The target is a PadR family transcriptional regulator from Erysipelotrichales, possibly a single domain of the full protein.

Target sequence: MIVNDRFFKFEMLILAILSQHDASSEELLASLQSQNILNIKEGQLLTSLYFFLESHLISKYDMYDDIYYHIEKSGLVRLDTLKRQYQQTTEAIEVILNHEK

Starting design, a 92-residue minibinder: DELTDEEFEEILSTFDDEAADFFRSRLRRIAERYRKEPEFFRLVMKTFRRKLSLADAGDDDAFDSLEDFLSGLPDGFGDLADAVREYRELRQ

Co-folded model of the target and the binder:
Amino acid sequence: MIVNDRFFKFEMLILAILSQHDASSEELLASLQSQNILNIKEGQLLTSLYFFLESHLISKYDMYDDIYYHIEKSGLVRLDTLKRQYQQTTEAIEVILNHEK
Amino acid sequence: DELTDEEFEEILSTFDDEAADFFRSRLRRIAERYRKEPEFFRLVMKTFRRKLSLADAGDDDAFDSLEDFLSGLPDGFGDLADAVREYRELRQ
């Protein structure tokens, strides 16, 4: 497997963008970079997309002399799981940072 | 499925002849390393060819984009990034 733990946030964000519309790798990269909170290289993105294809979370098709990606139902289920995990982690961190009981 | 020699040659045929000649040995080494992951190799080669074509057309930002793309790939592609830098220098 090419994907590692450092891409956990990227996995959620990639699937989230694709849940809104199909996109090419360049469109995904531009969307991720426009937030100025992520420093991702296109090679890392393509590697993640390959993992998603192999896992059947997304599919691909040719359009406009490029490859476009489409999120499948299993990808939407994975996205929901990742969002719940992120929310749980964020809530736990906030408790610790705010010294709540 | 494994990447066949025929598939490798078909991929290389999509490159301009000069570029194909320059990169052939390095691409063959990478193809062998990723022989059991042909879809990954095909995706990378499609992106590589597209960016290289833009760079050859005079878009200097495309060379920067290509080098950055290759630097984010897993093991084996470092030699290709070096080759792109060499190719870029020869065209100056």

The site centers on a helical stretch of the target that carries E42, G43, Q44, L46, T47, Y50, L53 and E54. Around it lie the target's helical E26, its strand residues K60, D66, I67 and Y69, and its loop residues K41 and D65. The binder meets this surface mainly with helices 3 and 4. All structures and outcomes here are computed, and none has been checked by experiment.

Round 1 changes the binder's helix 3 with R50->T, which is predicted to bind worse. The arginine forms a salt bridge with the target's E26, whereas threonine finds no lasting partner. The bridge from binder K46 to target D62 disappears too. A short, neutral side chain probably lacks both the reach and the charge for this acidic region, and R50 stays.

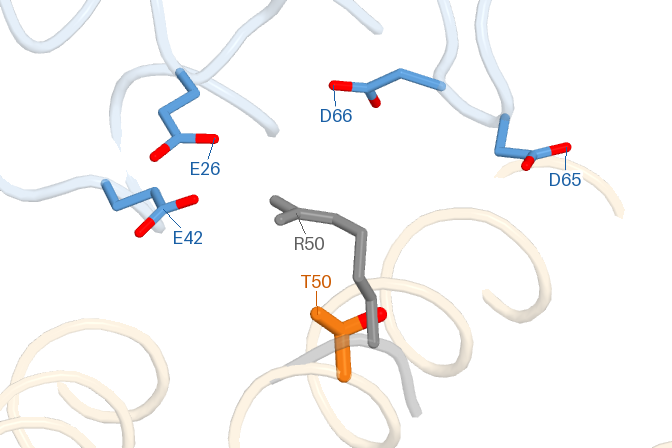
R50->T beside target E26, E42, D65 and D66, with the old side chain in gray, the new one in orange and target residues in blue. In every panel, a dashed line is a polar contact in that particular model; the discussion ignores those that don't recur across predictions.

In round 2, G72->H in binder helix 4 leaves predicted binding about the same. The hydrogen bond between this residue's backbone and that of target Q44 survives. Histidine adds a contact with target K41, while binder D68 stops resting against that lysine, so the exchange may simply be even. The parent sequence, meaning the best design so far, keeps its glycine.

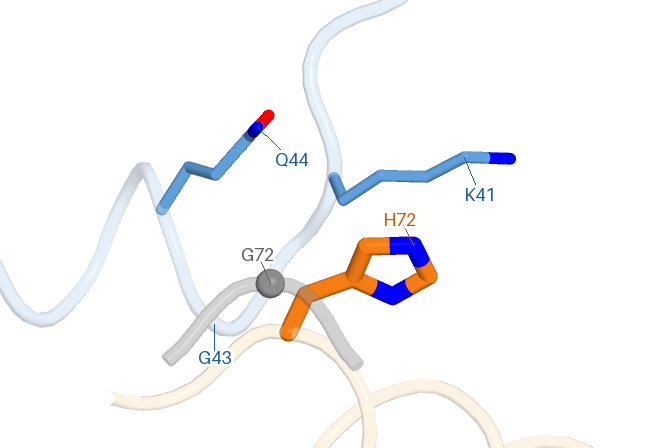
G72->H with target K41, G43 and Q44.

Round 3 tries K46->H in binder helix 3, and the result is a better predicted binder. Lysine makes a salt bridge with target D62 and lies against target I67. Histidine gives up the bridge but keeps the I67 contact, and it both touches and hydrogen bonds to target D66. A compact ring that combines packing with a polar bond may suit this strand better than a long, flexible chain. H46 enters the parent sequence.

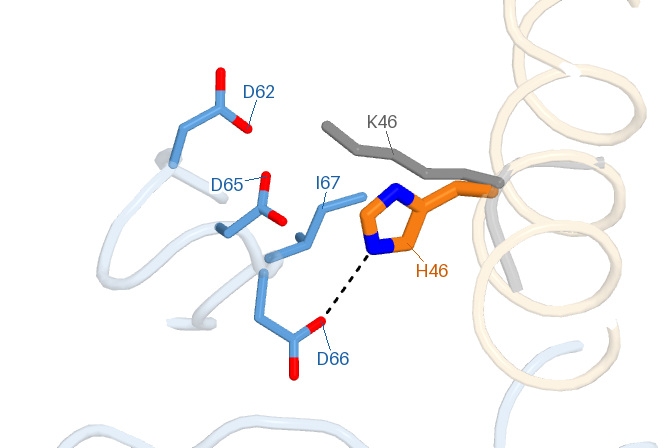
K46->H near target D62, D65, D66 and I67.

L73->Y, in round 4, makes the design far less likely to bind, by the model. The leucine sits in the binder loop after helix 4 and covers target G43. With tyrosine, the binder can no longer be placed reliably on the target, so there are no new contacts to interpret. Glycine lets a partner approach the target's backbone closely, and a large ring may not fit so near. L73 is retained.

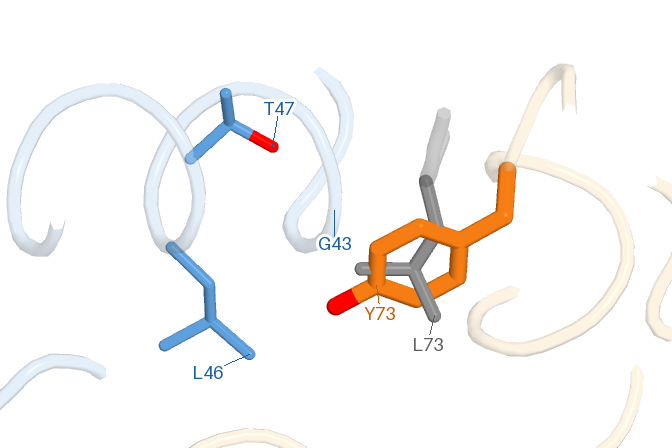
L73->Y next to target G43, L46 and T47.

Round 5 brings E39->L to binder helix 3, an edit predicted to stabilize the complex. Glutamate pairs with target K60, while leucine lies against target Y50 and L53. Binder E37 also comes into contact with Y50, and binder L43 loses touch with K60. Burying this hydrophobic patch is probably worth more than the salt bridge, which must compete with water. The parent sequence now carries both L39 and H46.

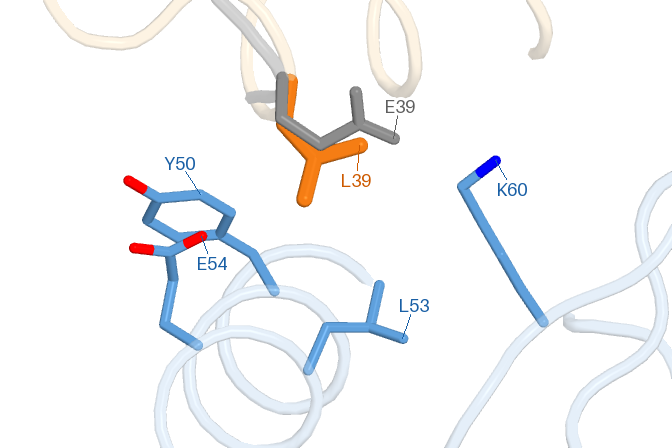
E39->L among target Y50, L53, E54 and K60.

With V44->A in round 6, the design is about as likely to bind as before, by the model. Valine, in binder helix 3, rests against target L46, and the smaller alanine only grazes it. The contact seems to contribute little, perhaps because binder L43 and F69 also cover L46. The valine remains.

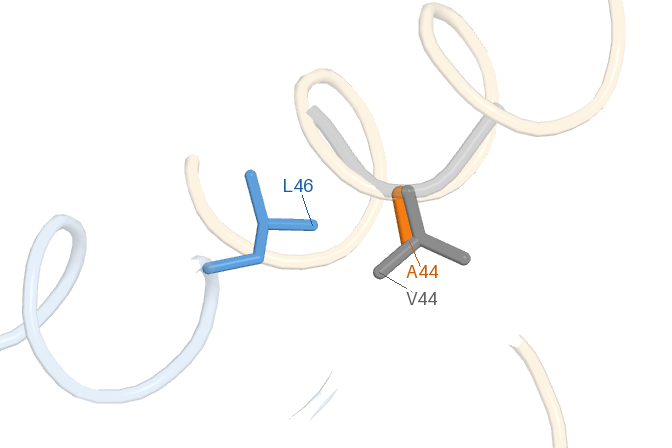
V44->A facing target L46.

Round 7, E37->M, is computed to be roughly neutral. From the loop leading into binder helix 3, both glutamate and methionine lean on target Y50. Either side chain can offer a short run of carbon atoms to the ring, and the charge appears to matter little here. The edit is not carried forward.

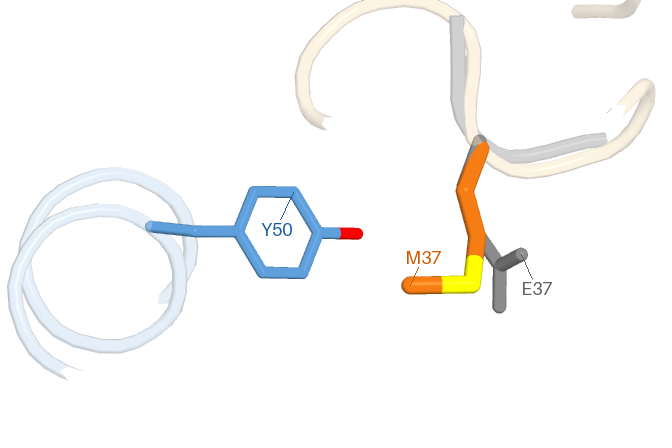
E37->M alongside target Y50.

In round 8, D68->E yields neither a better nor a poorer predicted binder. In the current parent sequence, this aspartate of binder helix 4 only brushes target K41 and E42, although it forms a salt bridge with K41 in the starting design. Glutamate keeps the charge and adds length, yet it too makes only a glancing contact with K41. The position looks peripheral, and D68 stays.

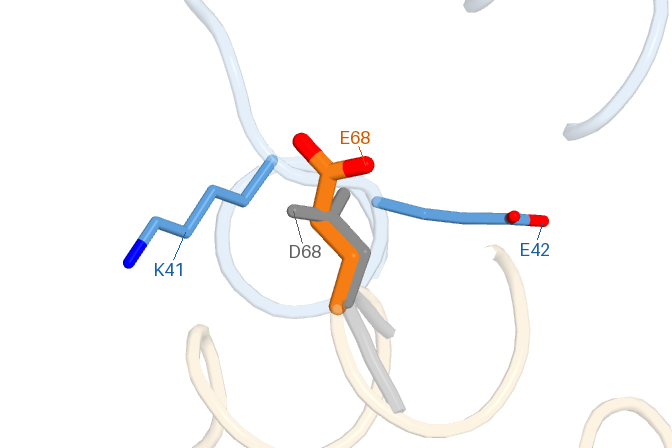
D68->E near target K41 and E42.

The edit in round 9 is L43->I, which is predicted to destabilize the complex. Leucine, in binder helix 3, lies against target L46 and Y50. Isoleucine keeps Y50 but trades L46 for target I67. New contacts from binder L39 to target K60 and from binder D68 to target K41 do not make up the difference. The two side chains are the same size, so shape is the likely cause: isoleucine branches closer to the backbone and may fill the space less well. The parent sequence keeps L43.

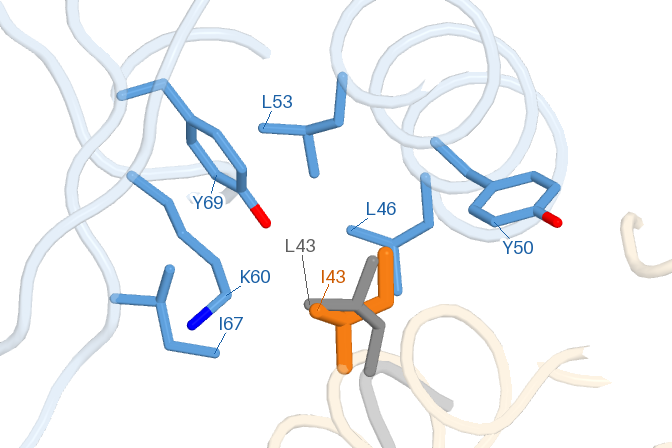
L43->I surrounded by target L46, Y50, L53, K60, I67 and Y69.

Round 10 tests K51->M in binder helix 3, and the variant is predicted to bind much worse. Lysine forms a salt bridge with target E42, which methionine hardly reaches. Binder F40 also loses its contact with target T47, and binder R50 no longer rests on target D66, though binder D68 settles against target K41. Since methionine is similar in length but uncharged, the positive charge is probably what counts, and it may help hold neighboring contacts in place. K51 is kept.

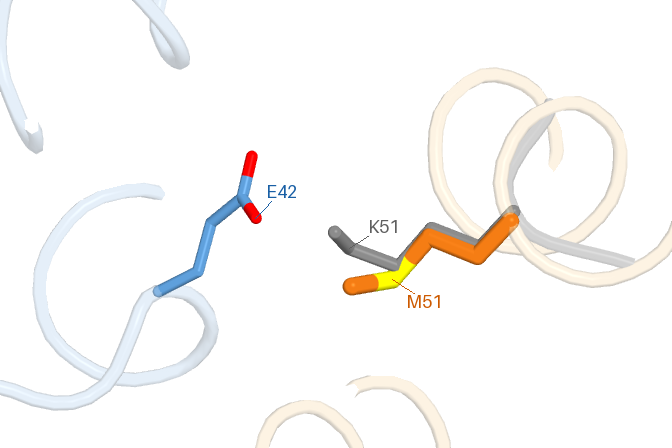
K51->M opposite target E42.

Round 11 makes the binder edit L43->F, which is computed to be strongly unfavorable. Leucine's contacts with target L46 and Y50 give way to a complex with no dependable arrangement. Phenylalanine is hydrophobic too, but larger and more rigid. Taken with the isoleucine result, this suggests a space that is selective about shape, and the leucine stays.

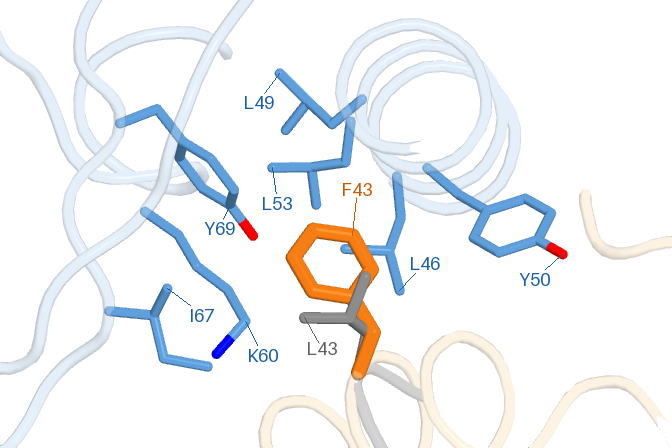
L43->F overlaid on the parent sequence's pose, with target L46, L49, Y50, L53, K60, I67 and Y69.

G72->Q gives a poorer predicted binder in round 12. Glutamine touches target K41 and G43 and hydrogen bonds to the G43 backbone, but glycine's backbone bond to target Q44 is gone. Binder E37, F40 and S71 also lose their respective contacts with target Y50, T47 and K41. Histidine is tolerated at this position, so bulk alone is an unlikely explanation. The difference may be that histidine preserves the Q44 bond, while glutamine shifts how the binder sits. G72 remains.

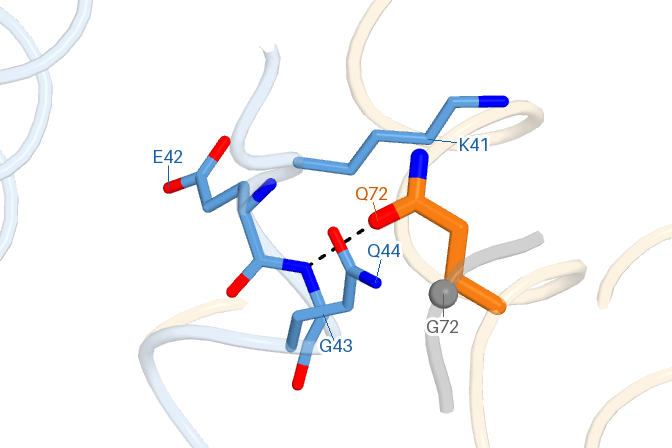
G72->Q with target K41, E42, G43 and Q44.

In round 13, F69->L in binder helix 4 is predicted to bind about as well as the parent sequence. Phenylalanine covers target E42, G43 and L46. Leucine still lies against E42 and L46, and its backbone hydrogen bonds to that of G43. Nearby, binder T47 takes over from binder L43 in touching target L46, while binder D68 contacts target K41 and bonds to the backbone of target E42. These adjustments seem to balance out, suggesting that an aromatic ring is not essential. The edit is not adopted.

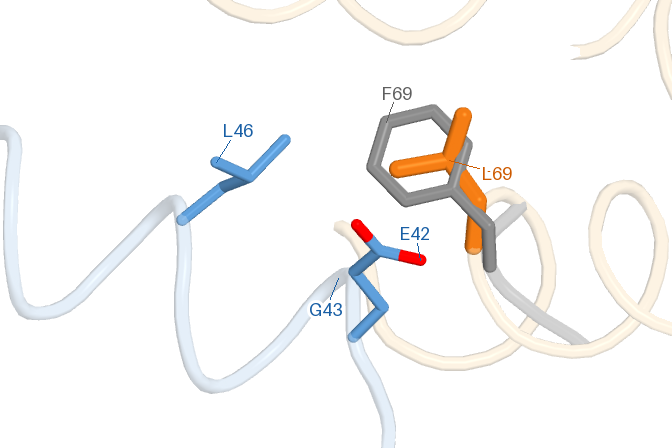
F69->L over target E42, G43 and L46.

Round 14 introduces L39->F, and the model finds the design much less likely to bind. Phenylalanine keeps leucine's contacts with target Y50 and L53 and reaches target K60 as well. However, binder E37 comes away from Y50, and binder H46 loses its hydrogen bond to target D66. The larger ring may nudge helix 3 out of position, though the contacts only partly explain so large a loss. L39 is retained.

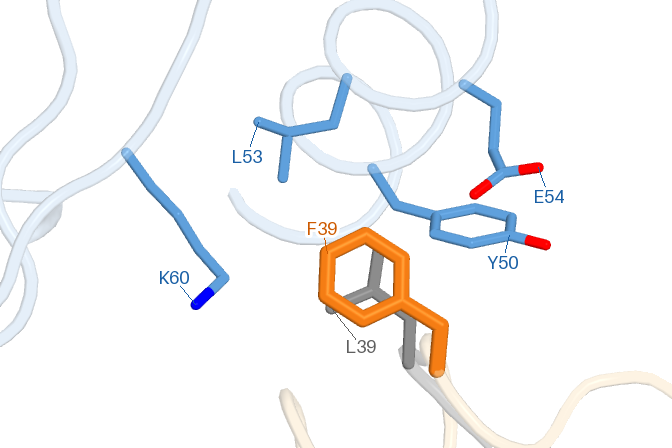
L39->F beside target Y50, L53, E54 and K60.

L39->S, the edit of round 15, is predicted to destabilize the complex severely. Where leucine covers target Y50 and L53, serine makes only faint contact with Y50. This small polar residue offers neither leucine's hydrophobic surface nor the original glutamate's salt bridge. Together with the phenylalanine result, that points to a medium-sized aliphatic side chain as the best fit among those tried, and the parent sequence is unchanged.

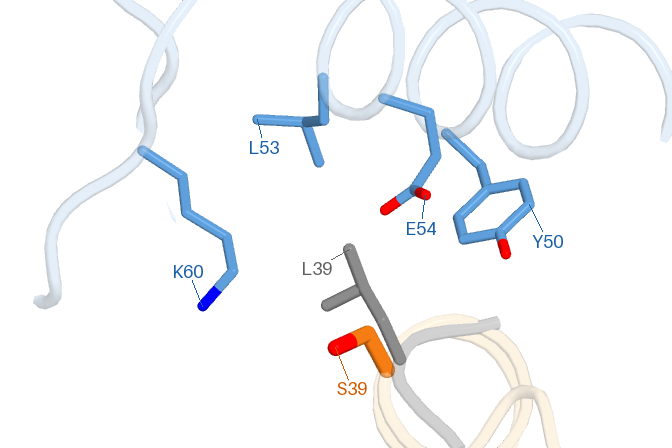
L39->S with target Y50, L53, E54 and K60.

Round 16 tries L43->Y, which makes a far poorer predicted binder. As with phenylalanine, no trustworthy complex emerges to compare with leucine's contacts to target L46 and Y50. Both aromatic residues fare badly, so the ring is a more likely culprit than tyrosine's hydroxyl. The edit is dropped.

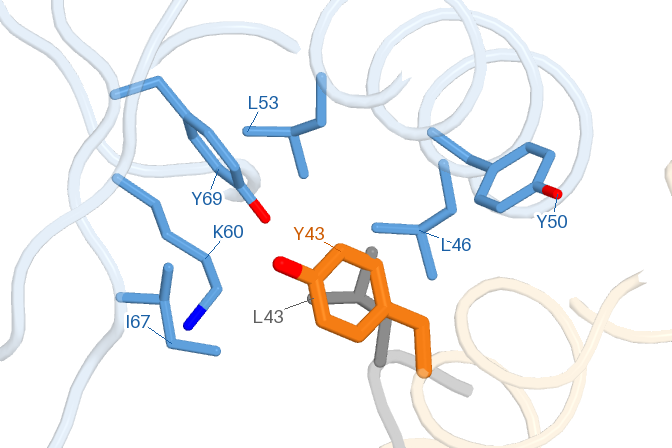
L43->Y amid target L46, Y50, L53, K60, I67 and Y69.

The best design overall is the starting design with E39->L + K46->H. It is predicted to bind better than the start, and its interface is modelled with confidence.

Final sequence: DELTDEEFEEILSTFDDEAADFFRSRLRRIAERYRKEPLFFRLVMHTFRRKLSLADAGDDDAFDSLEDFLSGLPDGFGDLADAVREYRELRQ

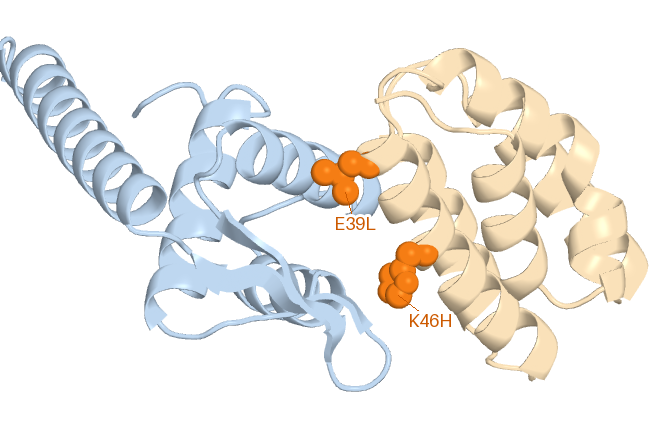
The whole final complex, with the target in pale blue, the binder in pale orange and the changed side chains, L39 and H46, as orange spheres.

Against this target, the predictions favor closely fitted hydrophobic side chains over target L46, Y50 and L53. Leucine is the preferred residue among those tried at binder positions 39 and 43. Aromatic rings are best avoided at both, as are serine at 39 and isoleucine at 43. Binder F40 adds cover over target T47 and Y50, though no edit tests it. Over target G43, binder position 73 favors leucine rather than tyrosine, and position 69 accepts phenylalanine or leucine.

On the acidic side of the site, the predictions favor long, positively charged side chains at binder positions 50 and 51. In the final design, R50 pairs with target E26 and D66, and K51 with target E42, and the neutral replacement tried at each is computed to be unfavorable. Binder position 46 does better with histidine, which hydrogen bonds to target D66 and touches I67, than with lysine. At binder position 72, glycine and histidine both preserve the backbone bond to target Q44, while glutamine loses it and is disfavored. Binder positions 37, 44 and 68 tolerate the one substitution tried at each, with no predicted gain.